Target, a DUF6197 family protein from Streptomyces: MPGTADILRTAAHHINAAGLNTGNQFIDPTTRSIDISAAIYVAAEVTCPNEFHTDELTSLEIIAASAPAMTAIRALSDSLDTGPCFTVIAPGHEVPDYIEHVSNWSATTPVFGDRPPNAAEVIGALLRAANLADTTSAVPQQRAA

Starting design, an 81-residue minibinder with three helices: MSTFEKGKVRTQLQLGQEALDRLKSALENGGDVEVLLEKLRQAIKRFEAWIAEAEDEESRSALREKKSELERLYREAEKLL

Predicted starting complex, target first:
Amino acid sequence: MPGTADILRTAAHHINAAGLNTGNQFIDPTTRSIDISAAIYVAAEVTCPNEFHTDELTSLEIIAASAPAMTAIRALSDSLDTGPCFTVIAPGHEVPDYIEHVSNWSATTPVFGDRPPNAAEVIGALLRAANLADTTSAVPQQRAA
Amino acid sequence: MSTFEKGKVRTQLQLGQEALDRLKSALENGGDVEVLLEKLRQAIKRFEAWIAEAEDEESRSALREKKSELERLYREAEKLL
């Protein structure tokens, strides 16, 4: 299993190669550009489901079922300066929507900005999250001499 | 309506609420009022664009309500000039 930092770096390479998709599908059927959550899934599972350009709801289920993809998506979500919306799954019980957070962050003009992030800025965010994942996954094992 | 379109409005409302919270906190902590008024103006203009783009009346209504909250904070901040 690749680690979270490797997944995030590989996702950045996928976006650099295919282009960033911020449209209505996870992969644009015409340009083959790729959504950030889908790029993370492909990096984690080393497979690209056909549903990513034909079936949005099934694609969400596919991504959500991948523990390594969701760990990486959450790591990116936690590193952004905005937070996820919460989805009510039962009365009084809400869970954060990490896929929605990162995908819509890459597609949304900030309140104080004039455009969404471009592909280079999205790639930069993935690489910063990867660096953070490397540092937060290390357990210091230091002993005084 | 796609899941992306539904999530888009939720995200816009969340971003607006985060901006409201930040700007209100900055005013309470003695932030530069003219800078904060300009940021509020930008946020209101952003919401006007999002309202114009909205695909259904439920979304427009929710976005208008959030814009009204920003406008109220703008008027409160103006009193500090």

Binder helix 1 runs across the site. At one end, binder T3 and F4 meet a patch formed by the target's N24–F26 loop and its helical residues E56 and L60. The middle of the helix faces target T82–F86, E100 and N104. At the other end, helices 1 and 2 both touch the target's T109–G113 loop. All structures are computed rather than measured, as is each effect, which comes from comparing the predicted interfaces of two designs.

Round 1 applies F4Y and K39V to the starting design, and predicted affinity is much lower. Binder F4 lies against target N24, Q25, F26 and E56. Tyrosine keeps the backbone hydrogen bond to target E56, but packs against G23 and S103 instead and hydrogen-bonds to D35. Since V39 on binder helix 2 still touches target F112, the altered ring contacts are the likelier cause, though neither mutation is tested alone. The starting design remains the current lead.

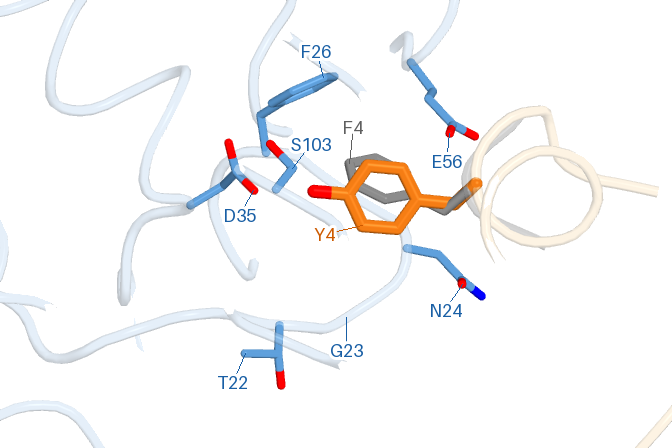
F4Y, with the old side chain gray, the new one orange, and target residues including F26, D35 and E56 blue. These views use one predicted model apiece and draw its polar contacts as dashes; the discussion ignores those that don't recur across predictions.

In round 2, E5Y, T11Q, K24R and F47A come out far behind in the prediction. Beforehand, binder T11 hydrogen-bonds to target N104, binder E5 grazes target N24, and the other two have no regular partner. The variant cannot be placed reliably, so there are no new contacts to compare. Losing a large hydrophobic side chain at binder position 47 might loosen the helical bundle.

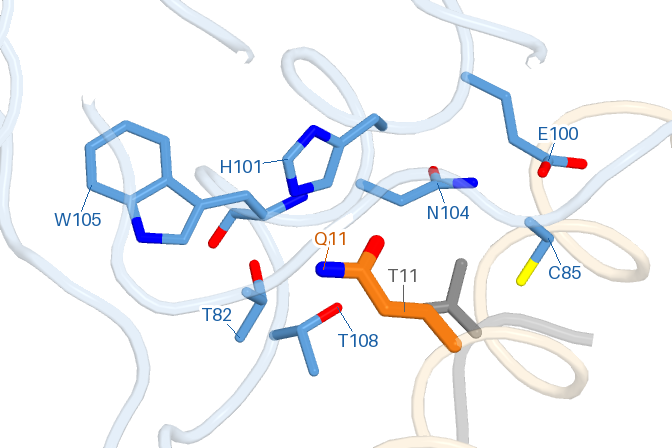
T11Q beside target C85, H101, N104 and T108.

Round 3 brings E5Q and E55Q, and the modelled interaction gets stronger. Binder position 5 only brushes target N24 either way, loop position 55 has no steady contact, and binder F4 even loses its packing with target N24 and Q25. The contacts do not explain the gain, though shedding two negative charges may suit a site bearing the acidic E56 and E100. Both mutations enter the current lead.

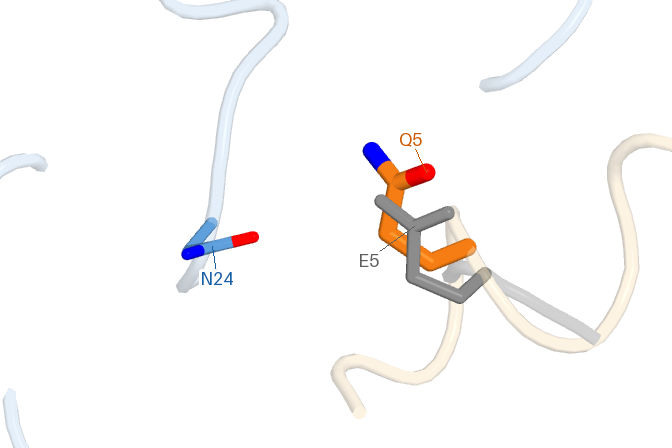
E5Q next to target N24.

T3W, alone in round 4, is predicted to be advantageous. Near the start of helix 1, threonine packs only against target L60. Tryptophan spans target F26, L60, I99 and E100, with a backbone hydrogen bond to E56, so its broad ring probably covers hydrophobic surface that threonine cannot reach. Binder F4 also recovers target N24 and Q25, and the hydrogen bond to target N104 passes from binder T11 to the backbone of K8. W3 is carried forward.

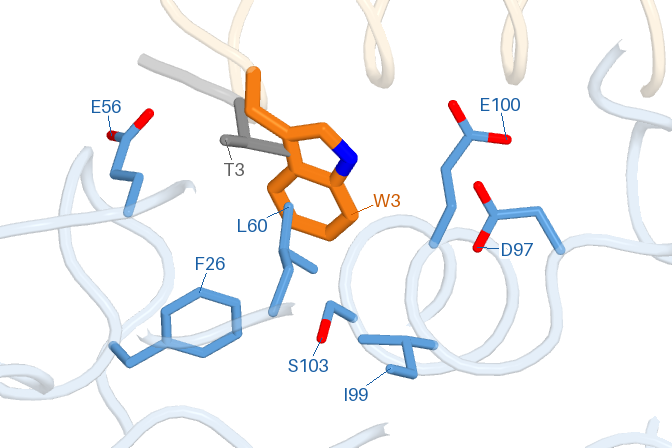
T3W among target F26, E56, L60, I99 and E100.

With F4S, Q5S, T11Q and A19L in round 5, the modelled interaction gets much weaker. Binder S4 has none of the phenylalanine's packing and instead makes a backbone hydrogen bond to target D97, while binder W3 loses target I99 and E100. Binder S5 and Q11 make only glancing contacts, and L19 stays on target F112. Removing the ring at position 4 plausibly lets this end of the helix slip.

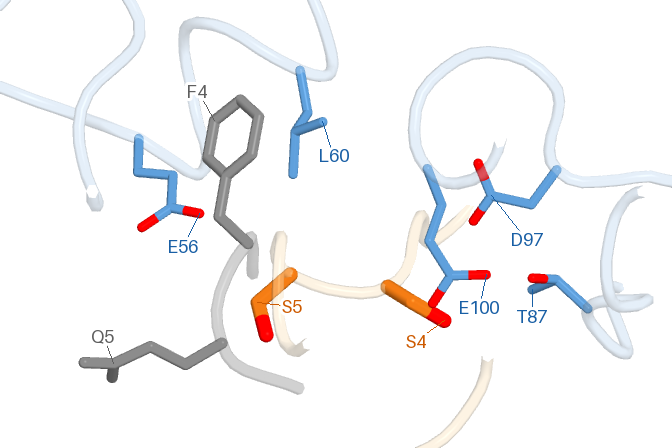
F4S and Q5S, with the old binder laid onto the new pose, near target E56, L60, D97 and E100.

Round 6 tries S2N and W3R, and predicted affinity is lower. Binder position 2 has little contact before or after, but R3 merely skims target E56 and L60, giving up the tryptophan's contacts with F26, I99 and E100. Despite the nearby acids, a flexible, charged side chain seems a poor substitute for a flat hydrophobic one.

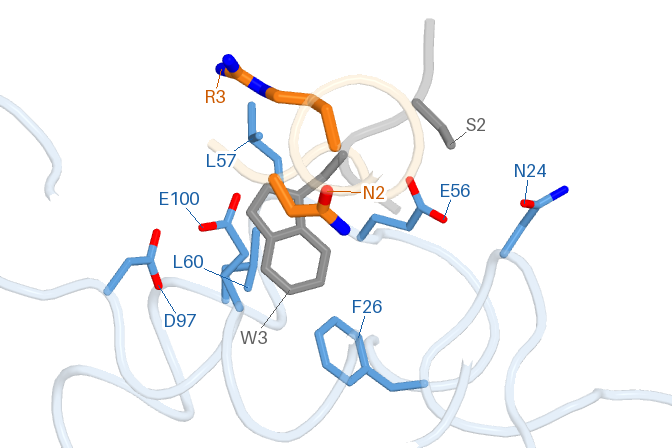
W3R and S2N near target F26, E56, L60 and E100.

G7T, K8L, E18S and A43F, combined in round 7, are predicted to be very damaging. Binder T7 gains contacts with target E100 and N104, while binder L8 drops the backbone bond to N104 and S18 lets go of target T82 and G83. On helix 2, binder F43 presses on target V111. Binder L15 loses target T82, and binder A19 and L23 both lose F112, which suggests that added bulk pushes helix 1 off these target loops.

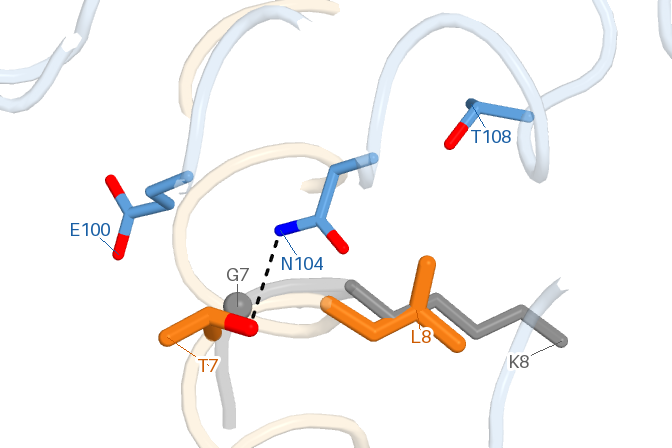
G7T and K8L with target E100, N104 and T108.

In round 8, W3T, G16A, R46Q and L70F fall far behind the current lead in the prediction. Binder T3 keeps none of the tryptophan's contacts, and its neighbour F4 loses target E56. Binder Q46 still lies against target T109 and V111, hydrogen-bonding to the backbone of P110 and G113, while contacts at binder positions 16 and 70 are unchanged. The missing tryptophan is the most visible loss, but the other mutations may contribute.

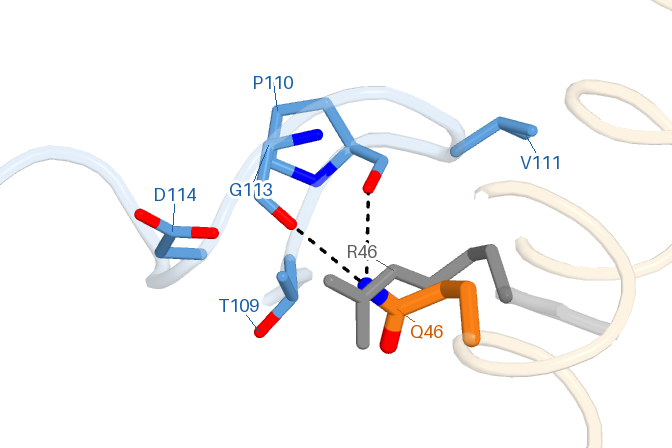
R46Q beside target T109, P110, V111 and G113.

Round 9 pairs Q14M with E18Q, and predicted affinity is about the same. Midway along helix 1, methionine rests on target C85 as glutamine does. Binder Q18 gives up packing on target T82 and the hydrogen bond to G83, while binder F4 picks up target D35. The contacts of binder E18 therefore look dispensable or easily offset. The current lead is unchanged.

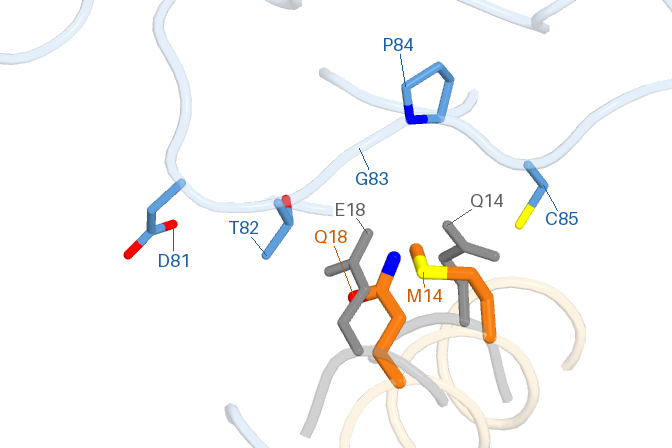
Q14M and E18Q along target T82, G83, P84 and C85.

A43I is the only mutation in round 10, and the modelled interaction gets much weaker. Alanine on helix 2 scarcely reaches target V111 and F112. Isoleucine packs against both, but binder A19 and L23 lose F112, just as they do with phenylalanine at position 43. The small residue apparently leaves room for the target loop to settle against both helices, so a new contact here can cost more than it brings.

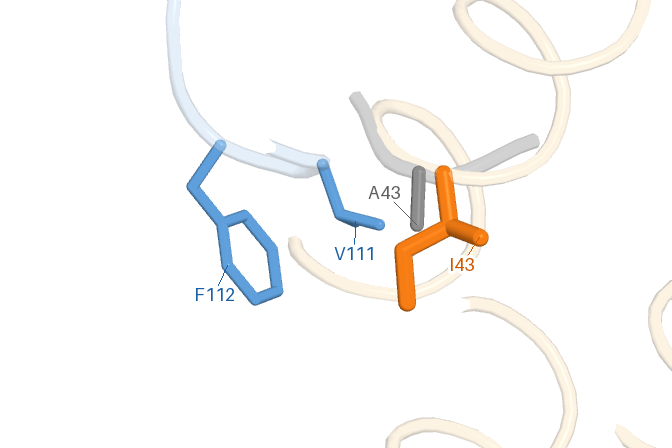
A43I facing target V111 and F112.

Round 11 introduces T11Q, Q14L, E18N and K45A, and predicted affinity is higher. Binder T11 lies on target N104 and T108, whereas the longer glutamine reaches H101 and hydrogen-bonds to the backbone of G83. Binder L14 gives target C85 a nonpolar partner, and binder N18 and A45 have no steady contact. Elsewhere, binder W3 adds packing on target E56 and binder F4 on target G23 and D35, though binder L23 leaves target F112. Q11 may take over the G83 bond from binder E18, but it also appears in rounds 2 and 5, so the credit belongs to the set. All four join the current lead.

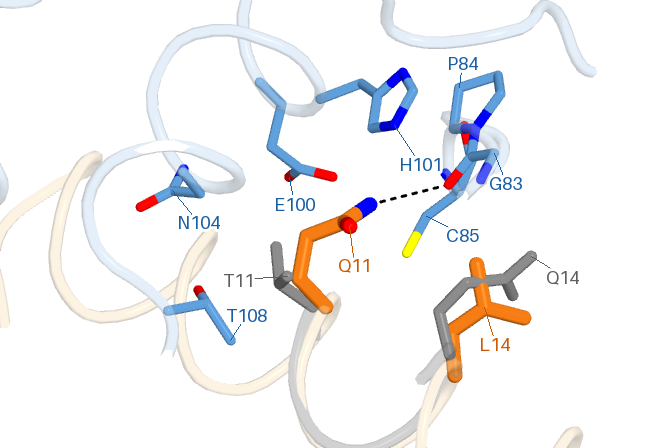
T11Q and Q14L with target G83, C85, H101 and N104.

E69K and L80A, in round 12, are predicted to be tolerated, with no real gain. Both sit on binder helix 3 and engage the target neither before nor after, which may be why even a charge reversal makes little difference. They are not kept.

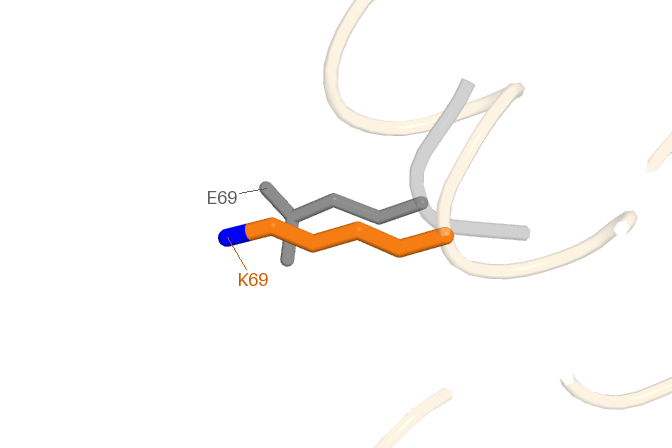
E69K, with no target residue close enough to draw.

In round 13, A26L comes out level in the prediction. Neither side chain at this helix 1 position holds a target contact. Nearby, binder L23 regains target F112, which suggests that this contact matters little by itself. The current lead keeps its alanine.

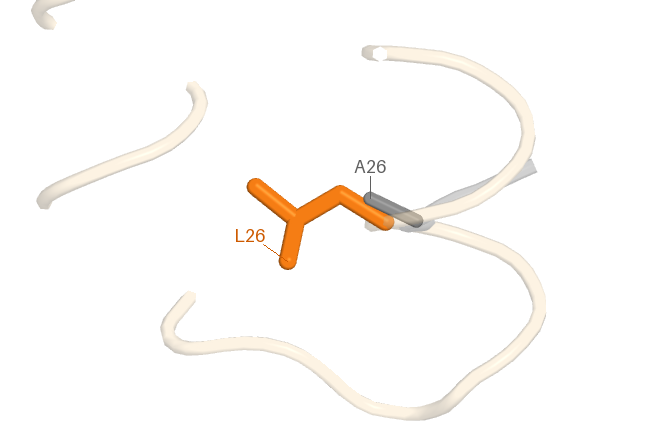
A26L, with no target residue within drawing range.

L81A leaves the modelled interaction essentially unchanged in round 14. The binder's terminal residue has no regular target partner in either form, so its size appears unimportant to the interface. The mutation is set aside.

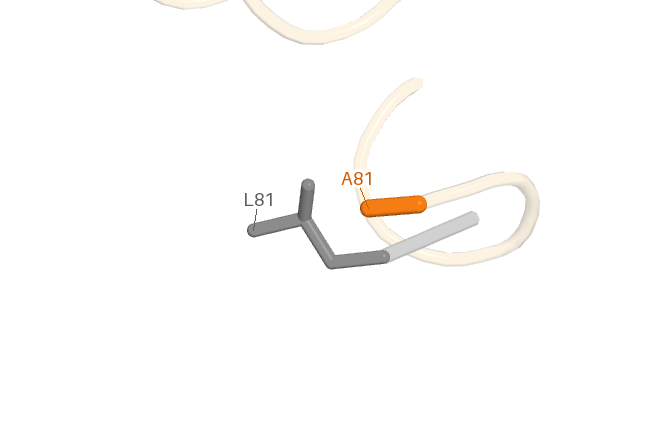
L81A, with no target residue near enough to show.

Round 15 tests R22M, and predicted affinity holds about steady. Arginine at this helix 1 position has no lasting contact, while methionine lies against target F112. Methionine generally pairs well with aromatic rings, but the extra contact brings no evident benefit here, and it is not adopted.

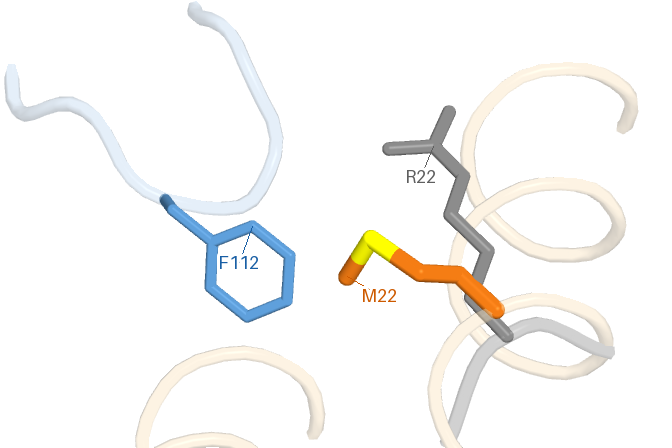
R22M beside target F112.

L20H, in round 16, is predicted to be tolerated, roughly matching the current lead. Histidine is more polar than leucine, but neither engages the target from this spot on helix 1. Leucine stays.

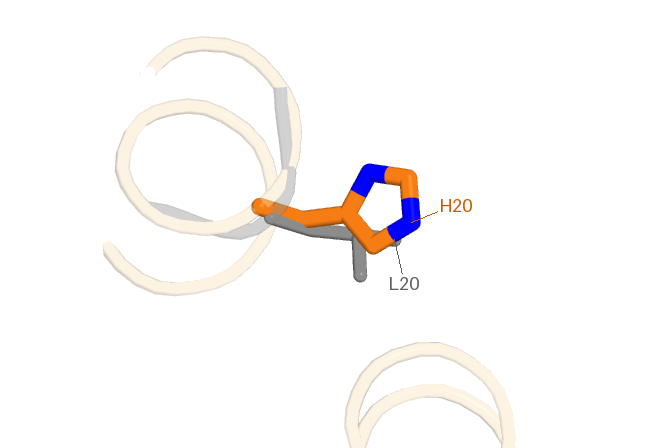
L20H, with no target residue close enough to appear.

Round 17 combines F4Y, R10Q, Q12F and R46S, and predicted affinity is far lower. In the current lead, binder R10 forms a salt bridge with target E100 and hydrogen bonds with F86 and T87. Binder R46 holds target T109, V111 and G113, binder F4 nestles against target G23–F26, D35 and E56, and binder Q12 just brushes target T108. The variant has no dependable placement. Disturbing three parts of the interface while removing two positive charges could account for that, but the effects cannot be separated.

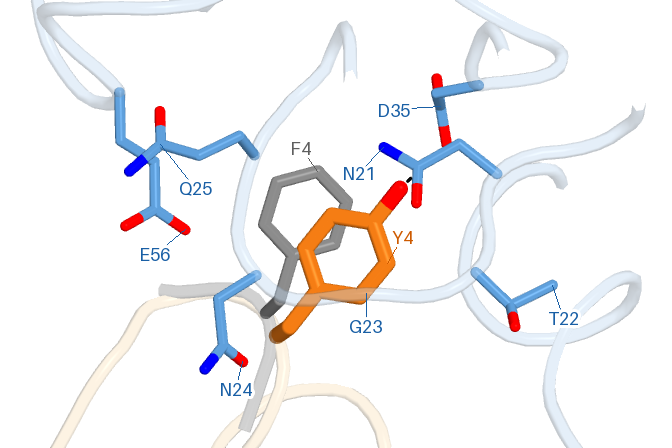
F4Y near target G23, N24, Q25, D35 and E56.

With W3I, Q11T, L37M and R46Q, round 18 comes out behind in the prediction. Binder I3 keeps target F26, E56 and L60 but falls short of I99 and E100. Binder T11 returns to target N104 and T108, giving up G83 and H101. Binder Q46 bonds to the backbone of target P110 instead of G113, and binder M37 stays out of the interface. Shorter reach at positions 3 and 11 may explain the decline, as may the lost charge at 46.

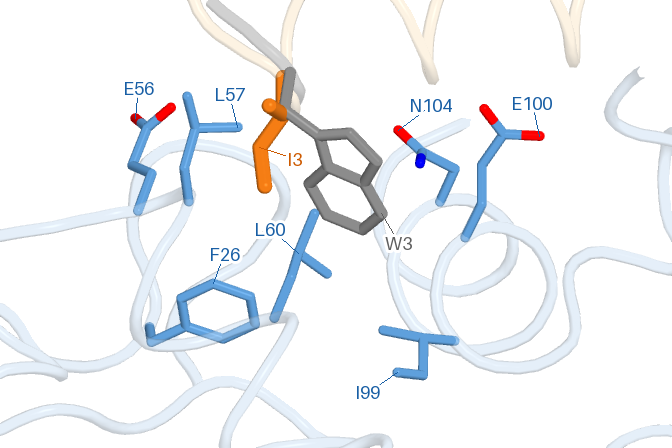
W3I among target F26, E56, L60, I99 and E100.

The best design overall is the one from round 11, which comes out far ahead of the start in the prediction. It carries T3W, E5Q, T11Q, Q14L, E18N, K45A and E55Q.

Final design: MSWFQKGKVRQQLLLGQNALDRLKSALENGGDVEVLLEKLRQAIARFEAWIAEAQDEESRSALREKKSELERLYREAEKLL

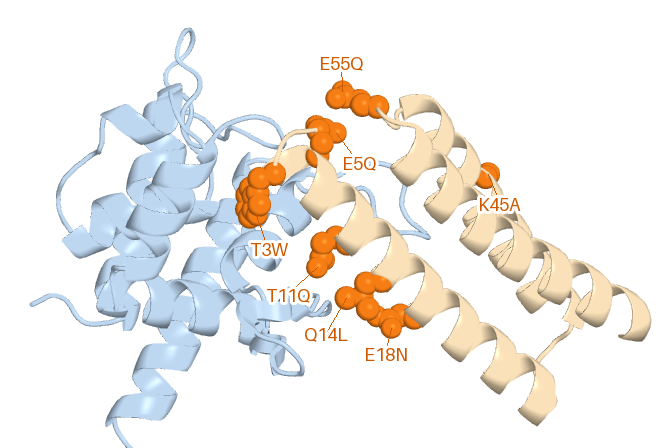
The final complex, with the target pale blue, the binder pale orange and the side chains that differ from the start as orange spheres.

Against this target, the predictions favor two aromatic residues at the start of binder helix 1: tryptophan at 3, covering target F26, L60, I99 and E100, and phenylalanine at 4, against the target's G23–F26 loop. Only the tryptophan's benefit is shown by a single mutation. In mid-helix, the favored design has arginine at 10 to pair with target E100, glutamine at 11 to reach target G83 and H101, and leucines at 14 and 15 on target C85 and T82. Binder A19, K39, R46 and W50 meet the target's T109–G113 loop, with alanine at binder position 43 apparently leaving it room. Neutral glutamines at binder positions 5 and 55 are preferred, as a pair, to glutamates.

The clearest thing to avoid is bulk at binder position 43. Every variant that replaces binder W3, F4, R10 or R46 also has lower predicted affinity, although always alongside other mutations. The changes tried at binder positions 20, 22, 26, 69, 80 and 81 are predicted to offer little either way.